Researcher: The target is an ArsR family transcriptional regulator from Alphaproteobacteria: MRLDTPAQTLDLQAKLFRGLADPSRLAILTALCRGPLHVGAVVAATRLSQSNVSNHLRCLSECGLVRAEPRGRFVYYRLGDARVGELLQLALDLLGGVADGIAACDRYGAETAKPCI

The starting design is an 82-residue minibinder: SDNDTEEELKERYNGNAPIVDYMEDMFLKSEDNEELAKALGFDSYDEFIDYLEYERNYAKKGGNEEVFEKFDTLYQIALARR

Backbone model:
């Protein structure tokens, strides 16, 4: 999809952040920042259930944030774009300055996450 | 791609060491081999063993001795429990 107007760009950008506003998805994406992993390695890295990991990987794959990659008889997953990892790192850097304010703010709860972007 | 560069192999396996430690913990706490394999997303315990062997060999090819030893240890434990 091409970004044709400022309103479309803001809508898609908001959708992207809503899709990322899930601690399980953030954990999965963070695990993949170090390179491609089999589902079992993602389960081990995140300590999420296998079904939860598989469901998130499918959704992330459908919107292009991760990519499935066959290696022999196994399927590995990697970040679909290196900028996903850069975005997550920038968010962590920002928290270095604002974490206390974020933690104290009661306007944003855990219910903003979506299963897919 | 089909073949990773030496740098890609090293980076991947440096990230795998904490993962192997957690797999080992899950493995040592489980007494049902097929249930463990399913919990890690494998179709069978034999597939889990094959995965451990694959990762061990891949770490050896990449020259990452620490990760190789961790996967090899886990692989040998898994074989012994079969």
């Amino acid at each position: 999809m091409r970004l044709d107007t400022p309103a479309q760009t803001l809508d898609l950008q908001a959708k992207l952040f809503r899709g990322l506003a899930d601690p399980s998805r953030l954990a999965i994406l963070t695990a993949l920042c170090r390179g491609p992993l089999h589902v079992g390695a993602v389960v081990a890295a995140t300590r999420l259930s296998q079904s939860n990991v598989s469901n998130h990987l499918r959704c992330l794959s459908e919107c292009g944030l991760v990519r499935a990659e066959p290696r022999g008889r196994f399927v590995y997953y990697r970040l679909g774009d290196a900028r996903v990892g850069e975005l997550l790192q920038l968010a962590l850097d920002l928290l270095g300055g604002v974490a206390d304010g974020i933690a104290a703010c009661d306007r944003y709860g855990a219910e903003t996450a979506k299963p897919c972007i | 791609s089909d073949n990773d560069t030496e740098e890609e192999l090293k980076e991947r396996y440096n990230g795998n060491a904490p993962i192997v430690d957690y797999m080992e913990d899950m493995f040592l706490k489980s007494e049902d081999n097929e249930e463990l394999a399913k919990a890690l997303g494998f179709d069978s315990y034999d597939e889990f063993i094959d995965y451990l062997e694959y990762e061990r060999n891949y770490a050896k090819k990449g020259g990452n001795e620490e990760v190789f030893e961790k996967f090899d240890t886990l692989y040998q434990i898994a074989l012994a429990r079969r």

Where do they meet?

Modeller: Binder helices 1 and 2 lie against a target helix bearing the small residues Gly40, Ala41, Val43 and Ala44, with Arg47 just beyond it. Binder helix 3 covers target His38 and a strand-and-loop patch of Arg71, Arg73, Phe74 and Tyr76. All structures and binding effects here are computed by a prediction model, and none is measured in a laboratory.

Researcher: What does L40Q+E55F do in the first round?

Modeller: Binder Leu40, in helix 2, rests on target Gly40 and Val43 and shares a backbone hydrogen bond with that glycine. Binder Glu55, in helix 3, hydrogen-bonds to target Tyr76. The variant scores far below the start, which remains the running best. No reliable binding arrangement emerges, and losing either the nonpolar leucine or the glutamate's hydrogen bond could be responsible.

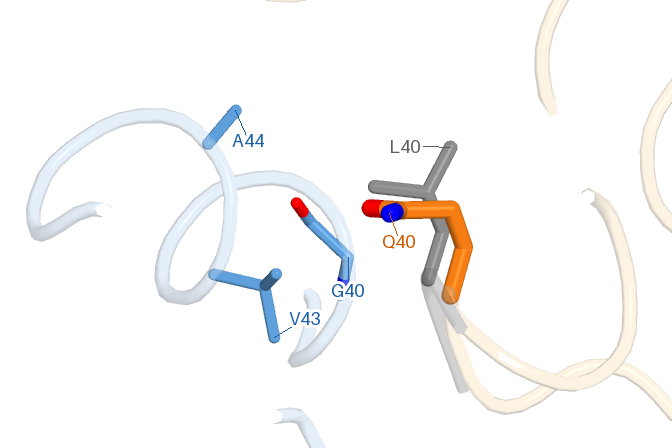
L40Q beside target Gly40, Val43 and Ala44, with the old side chain gray, the new one orange and target residues blue. Throughout, dashed lines are the polar contacts of just the one model drawn; only those that persist from model to model count as bonds in the text.

Researcher: And L40M+E55S, at the same positions?

Modeller: This replaces the same side chains facing target Val43 and Tyr76. The predicted effect is strongly negative, and the binder cannot be placed with confidence. Methionine is still nonpolar, so perhaps leucine's shape matters, or serine is too short to reach the tyrosine.

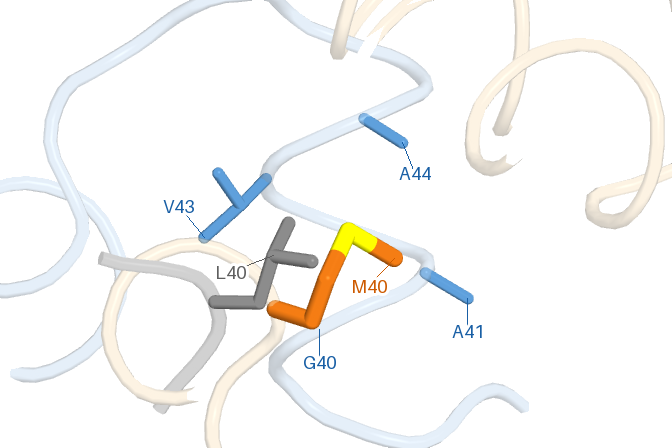
L40M with target Gly40, Ala41, Val43 and Ala44.

Researcher: How does R12M+A39S fare?

Modeller: Binder Arg12, in helix 1, touches target Pro36 and sits near the like charge of target Arg71. Binder Ala39, in helix 2, grazes target Val43 and Gln50. The modelled interface improves, making this the running best. Met12 has no lasting contact and Ser39 stays marginal, but the binder shifts, bringing its Tyr13 onto target Thr30 and its Ile19 onto target Arg34. Relief of charge repulsion is plausible, though neither edit is isolated.

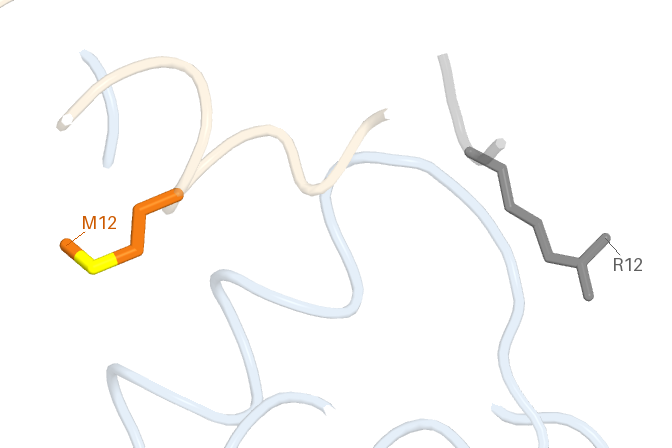
A close view of R12M on the binder.

Researcher: What about N14A+I77L on top of that?

Modeller: Binder Asn14, in helix 1, only brushes target Arg34, and binder Ile77, in helix 4, has no consistent target partner. This is a better predicted binder, so both edits carry forward. Neither new residue steadily touches the target, and the contacts leave the gain unexplained.

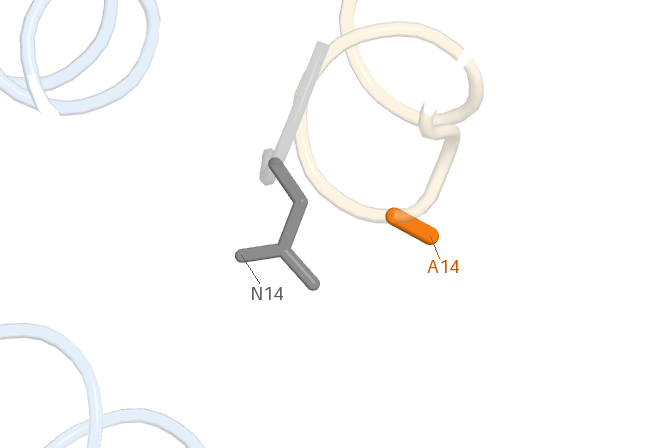
A close view of N14A on the binder.

Researcher: What happens with Y51W?

Modeller: Binder Tyr51, in helix 3, lies against target His38 and Phe74. The variant scores about level with the running best and is not kept. Tryptophan retains both partners, reaches target Ala41 and hydrogen-bonds to target Tyr76, while binder Met23 loses its contact with that alanine. A larger aromatic ring seems to fit, with gains and losses perhaps cancelling.

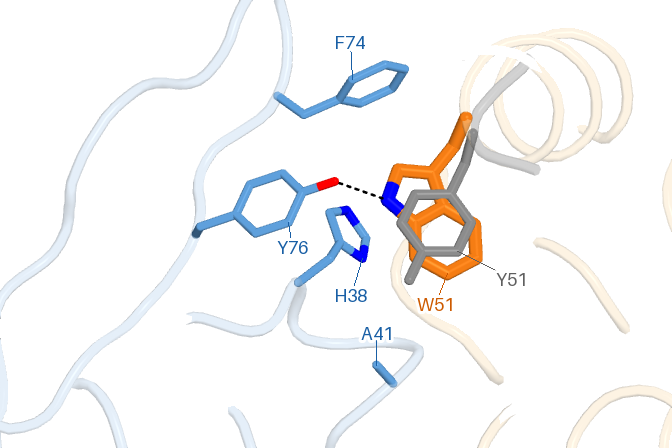
Y51W among target His38, Ala41, Phe74 and Tyr76.

Researcher: And Y22F+Y51I?

Modeller: Binder Tyr22, in helix 1, covers target Ala44 and Ala45, while binder Tyr51 meets the rings of target His38 and Phe74. The modelled interface deteriorates sharply, leaving no trustworthy pose. Short, branched isoleucine may be unable to span those rings, although the hydroxyl lost at binder position 22 could also count.

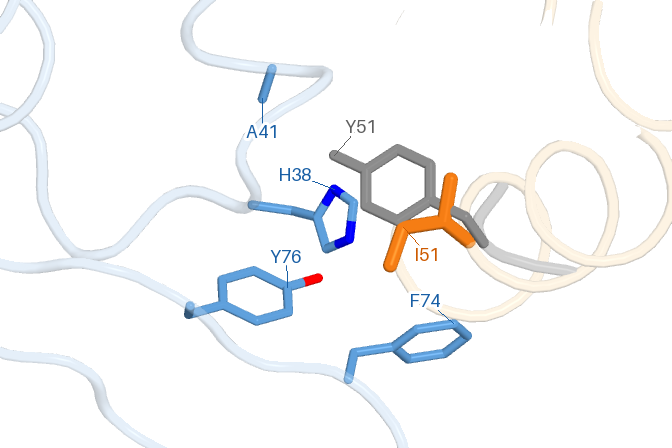
Y51I with target His38, Ala41, Phe74 and Tyr76.

Researcher: What does Y58D change?

Modeller: Binder Tyr58, in helix 3, hydrogen-bonds to target Arg71. The predicted effect is neutral, and the running best stands. Aspartate makes no steady contact despite its complementary charge, and binder Tyr54 comes off target Tyr76. The hydrogen bond appears dispensable.

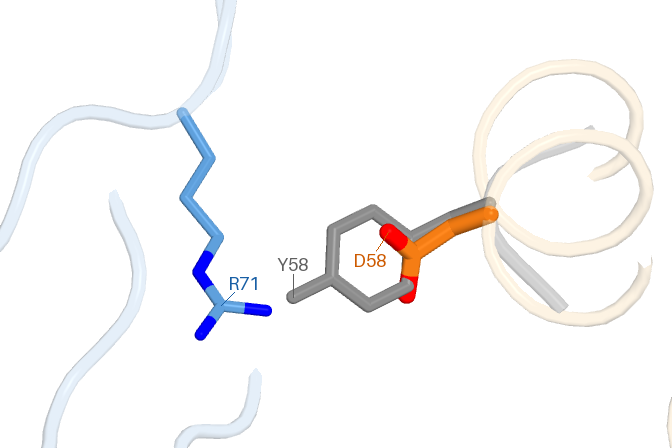
Y58D and target Arg71.

Researcher: How about K29G+E55A?

Modeller: Binder Lys29, in helix 1, sits near the similarly charged target Arg47, and binder Glu55 bonds to target Tyr76. The result is a far poorer predicted binder, with no dependable placement. Any relief of repulsion seems outweighed, whether because alanine cannot make the hydrogen bond or because glycine loosens the helix.

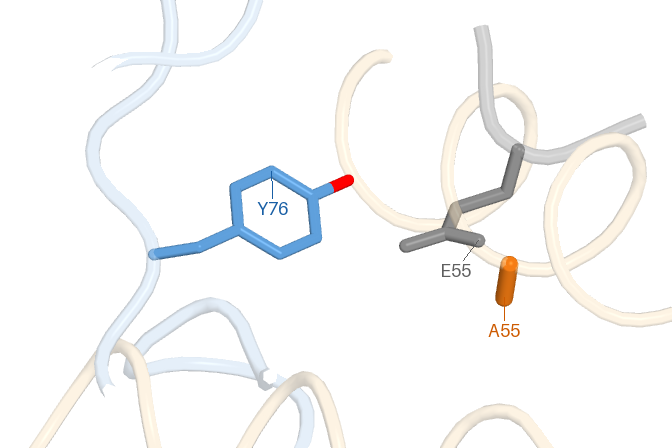
E55A and target Tyr76.

Researcher: What comes of M12A?

Modeller: In the running best, binder Met12 now leans on target Ala45 and Thr46. The modelled interface is about as good after the edit, and methionine stays. Alanine merely skims target Arg34, which suggests that the methionine's packing contributes little.

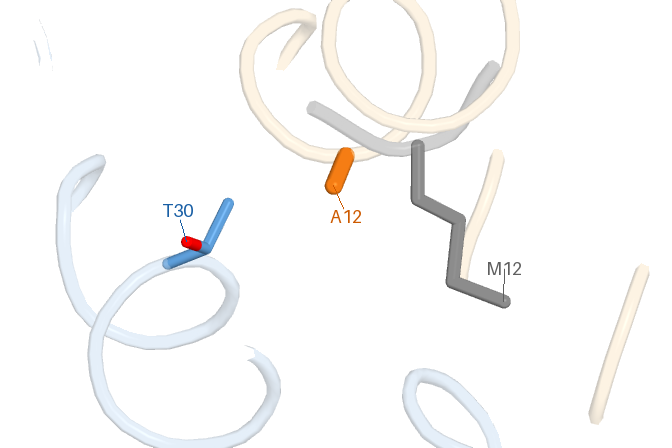
M12A with target Thr30.

Researcher: And D25L+Y58I?

Modeller: Binder Asp25, in helix 1, forms a salt bridge with target Arg47, and binder Tyr58 bonds to target Arg71. The pair scores roughly even with the running best and is set aside. Neither replacement holds a contact, but the binder repositions, its Asp4 pairing with target Arg71 and its Tyr22 meeting target Arg47. Those new contacts may offset the losses.

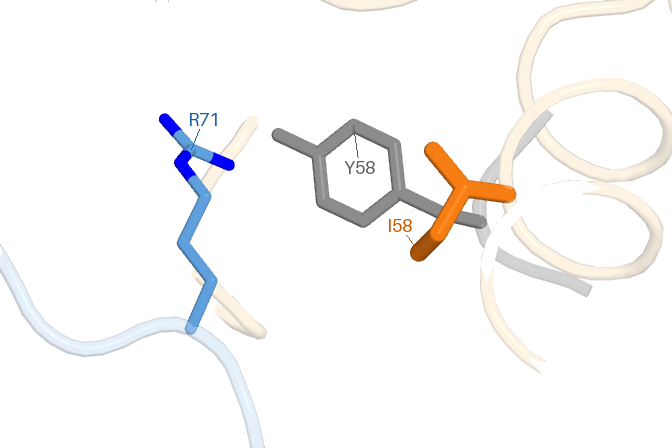
Y58I and target Arg71.

Researcher: What does the round with Y22S show?

Modeller: Binder Tyr22 lies over target Ala44 and Ala45. The predicted effect is positive, and this becomes the running best. Serine still touches target Ala44, and now hydrogen-bonds to that residue's backbone and to target Arg47. Binder Met26 also settles against the arginine, while binder Lys29 is no longer close to it. A small hydroxyl side chain probably lets helix 1 reach polar groups at the end of the target helix.

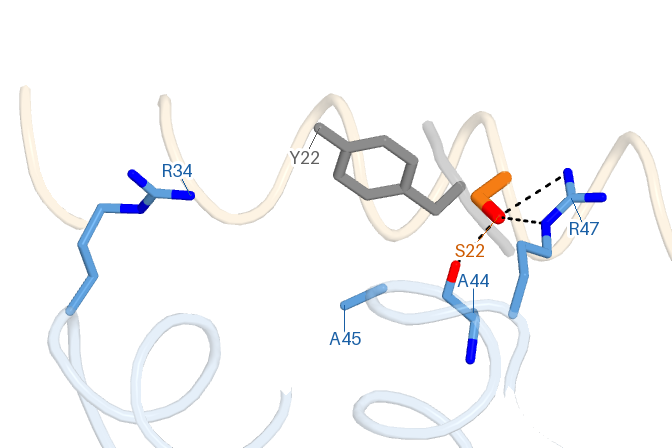
Y22S with target Arg34, Ala44, Ala45 and Arg47.

Researcher: How does K38D compare?

Modeller: Binder Lys38, in helix 2, has only glancing contact with target Gln50. Predicted binding is essentially unchanged, so lysine remains. Aspartate is just as peripheral, which may be why reversing the charge matters so little.

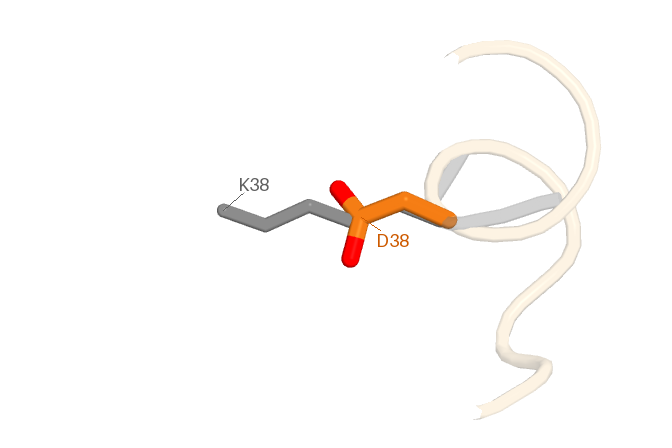
A close view of K38D on the binder.

Researcher: What about S22A+E55K?

Modeller: Binder Ser22 hydrogen-bonds to target Ala44 and Arg47, and binder Glu55 to target Tyr76. This scores far below the running best. The alanine still touches target Ala44 and the lysine target Tyr76, but the hydrogen bonds are gone at both sites. Contact alone seems insufficient, though the loss cannot be divided between the edits.

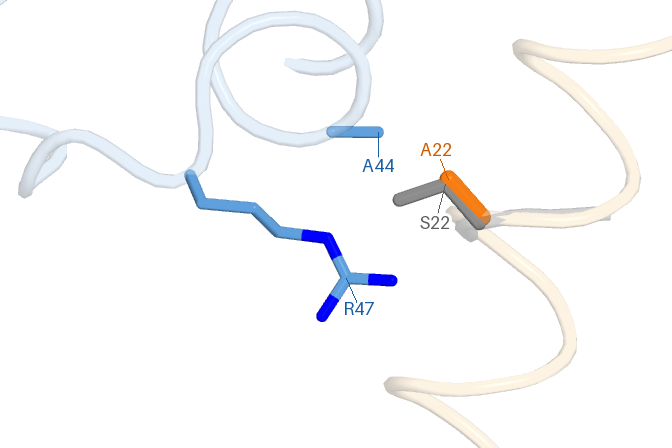
S22A beside target Ala44 and Arg47.

Researcher: And Y54M?

Modeller: Binder Tyr54, in helix 3, spreads across target Arg71, Gly72 and Phe74. The variant is a comparable predicted binder and is not adopted. Methionine sits against target Phe74 and Tyr76, so a sizeable nonpolar side chain may suffice here without a ring.

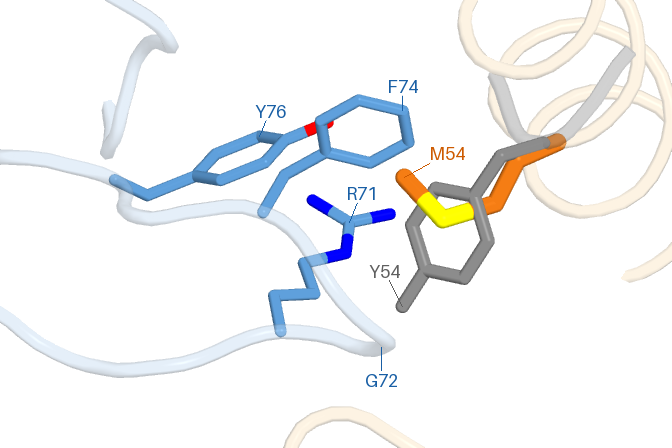
Y54M with target Arg71, Gly72, Phe74 and Tyr76.

Researcher: What is the effect of D25K+E55N?

Modeller: Binder Asp25 pairs with target Arg47, and binder Glu55 both presses on and bonds to target Tyr76. The predicted effect is negative. Lysine loses the salt bridge, while asparagine keeps a hydrogen bond but gives up the packing. Since Asp25 is replaced without net cost in an earlier round, the shorter residue at 55 is a suspect, but so is a positive charge introduced near the arginine.

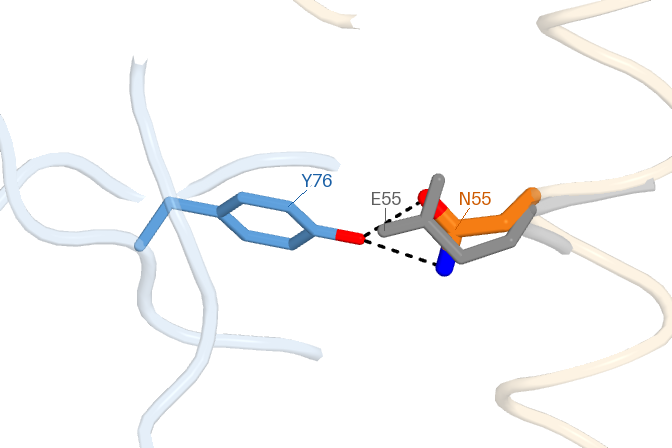
E55N and target Tyr76.

Researcher: How does K38N+D50Y do?

Modeller: Binder Lys38 brushes target Gln50, and binder Asp50, in helix 3, forms a salt bridge with target Arg73. The modelled interface holds about steady, and neither edit is kept. Asparagine stays at the fringe, while tyrosine lies against target Arg73 and Phe74, possibly trading charge attraction for packing of similar value.

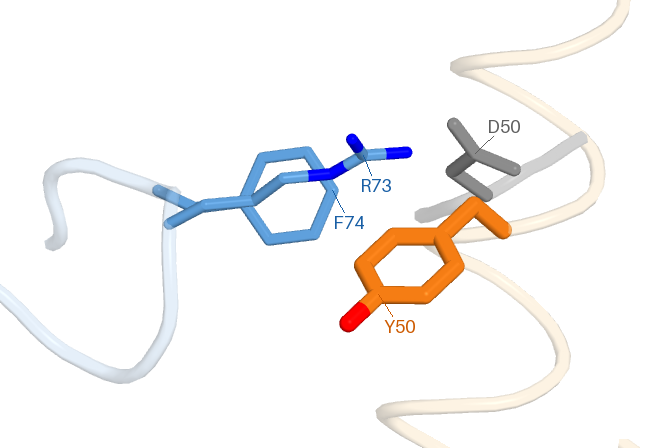
D50Y beside target Arg73 and Phe74.

Researcher: And G41N+Y51M?

Modeller: Binder Gly41, in the loop after helix 2, lightly contacts target His38, Val39 and Gln50, and binder Tyr51 spans target His38 and Phe74. This is a poorer predicted binder. Asparagine gains packing against target Val39 and a hydrogen bond to target Gln50, but methionine retains only target Phe74. Losing the histidine contact would fit the other results at position 51, although the loop may also need glycine's flexibility.

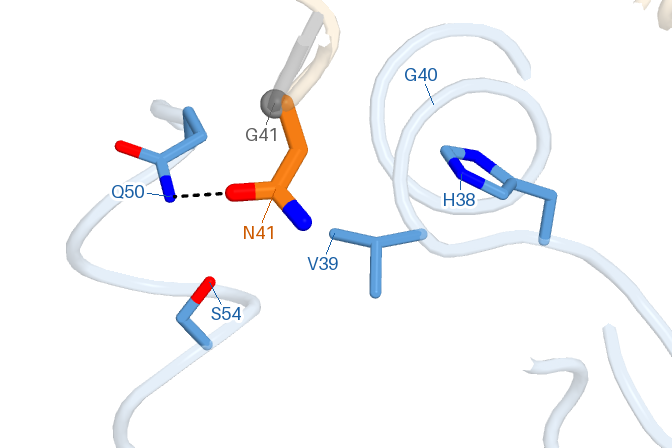
G41N with target His38, Val39, Gly40, Gln50 and Ser54.

Researcher: What does M12E do?

Modeller: Binder Met12 has no persistent target contact in the current running best. The variant scores about the same and is not carried forward. Glutamate reaches target Arg34 without forming a salt bridge, consistent with a tolerant position at the rim.

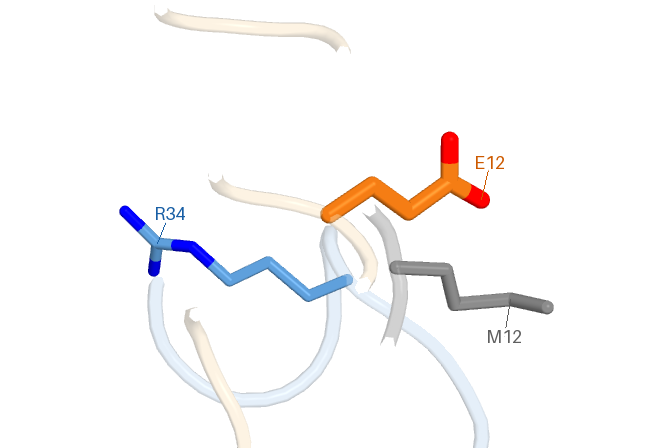
M12E and target Arg34.

Researcher: And E47D?

Modeller: Binder Glu47, in helix 3, rests against target Phe74. There is no appreciable predicted effect, so glutamate stays. The shorter aspartate forms a salt bridge with target Arg73 instead, and binder Phe42 picks up contact with the phenylalanine, apparently an even exchange.

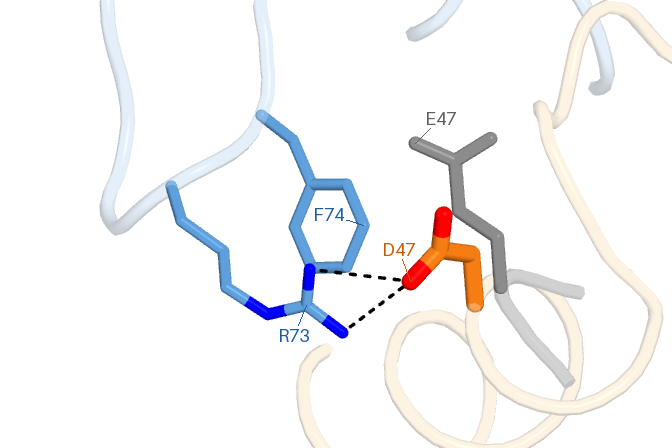
E47D beside target Arg73 and Phe74.

Researcher: Which design is best overall?

Modeller: The one carrying R12M+N14A+Y22S+A39S+I77L. It is a far better predicted binder than the start, with a confidently modelled interface: SDNDTEEELKEMYAGNAPIVDSMEDMFLKSEDNEELAKSLGFDSYDEFIDYLEYERNYAKKGGNEEVFEKFDTLYQLALARR

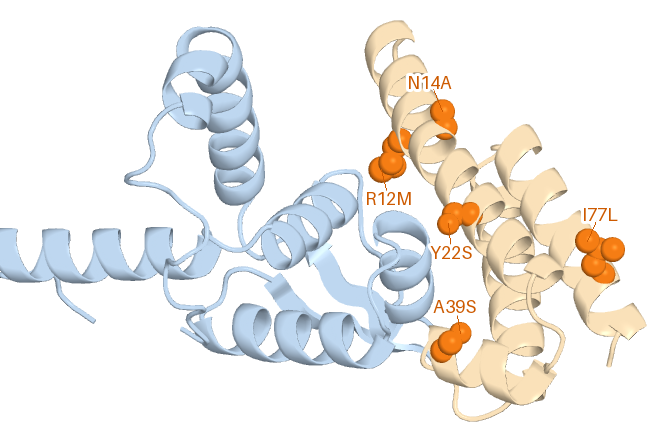
The whole final complex, with the target pale blue, the binder pale orange and side chains that differ from the start as orange spheres.

Researcher: What does this target want from a binder?

Modeller: The predictions favor nonpolar cover over the small residues of the target helix, supplied by binder Ile19, Met23, Met26 and Leu40. At binder position 22 they prefer serine to tyrosine, with hydrogen bonds to target Ala44 and Arg47. That is the only gain traced to a single edit.

Against target His38, Phe74 and Tyr76, they favor an aromatic residue at binder position 51, either tyrosine or tryptophan, a bulky one such as tyrosine or methionine at 54, and glutamate at 55. Binder positions 38, 47, 50 and 58 tolerate the replacements tried, and 12 accepts methionine, alanine or glutamate.

They argue against replacing binder Leu40 or Glu55, or removing the ring at 51. Every such variant scores below the running best, though each also carries a second edit. More tentatively, they favor keeping positive binder side chains away from target Arg47 and Arg71.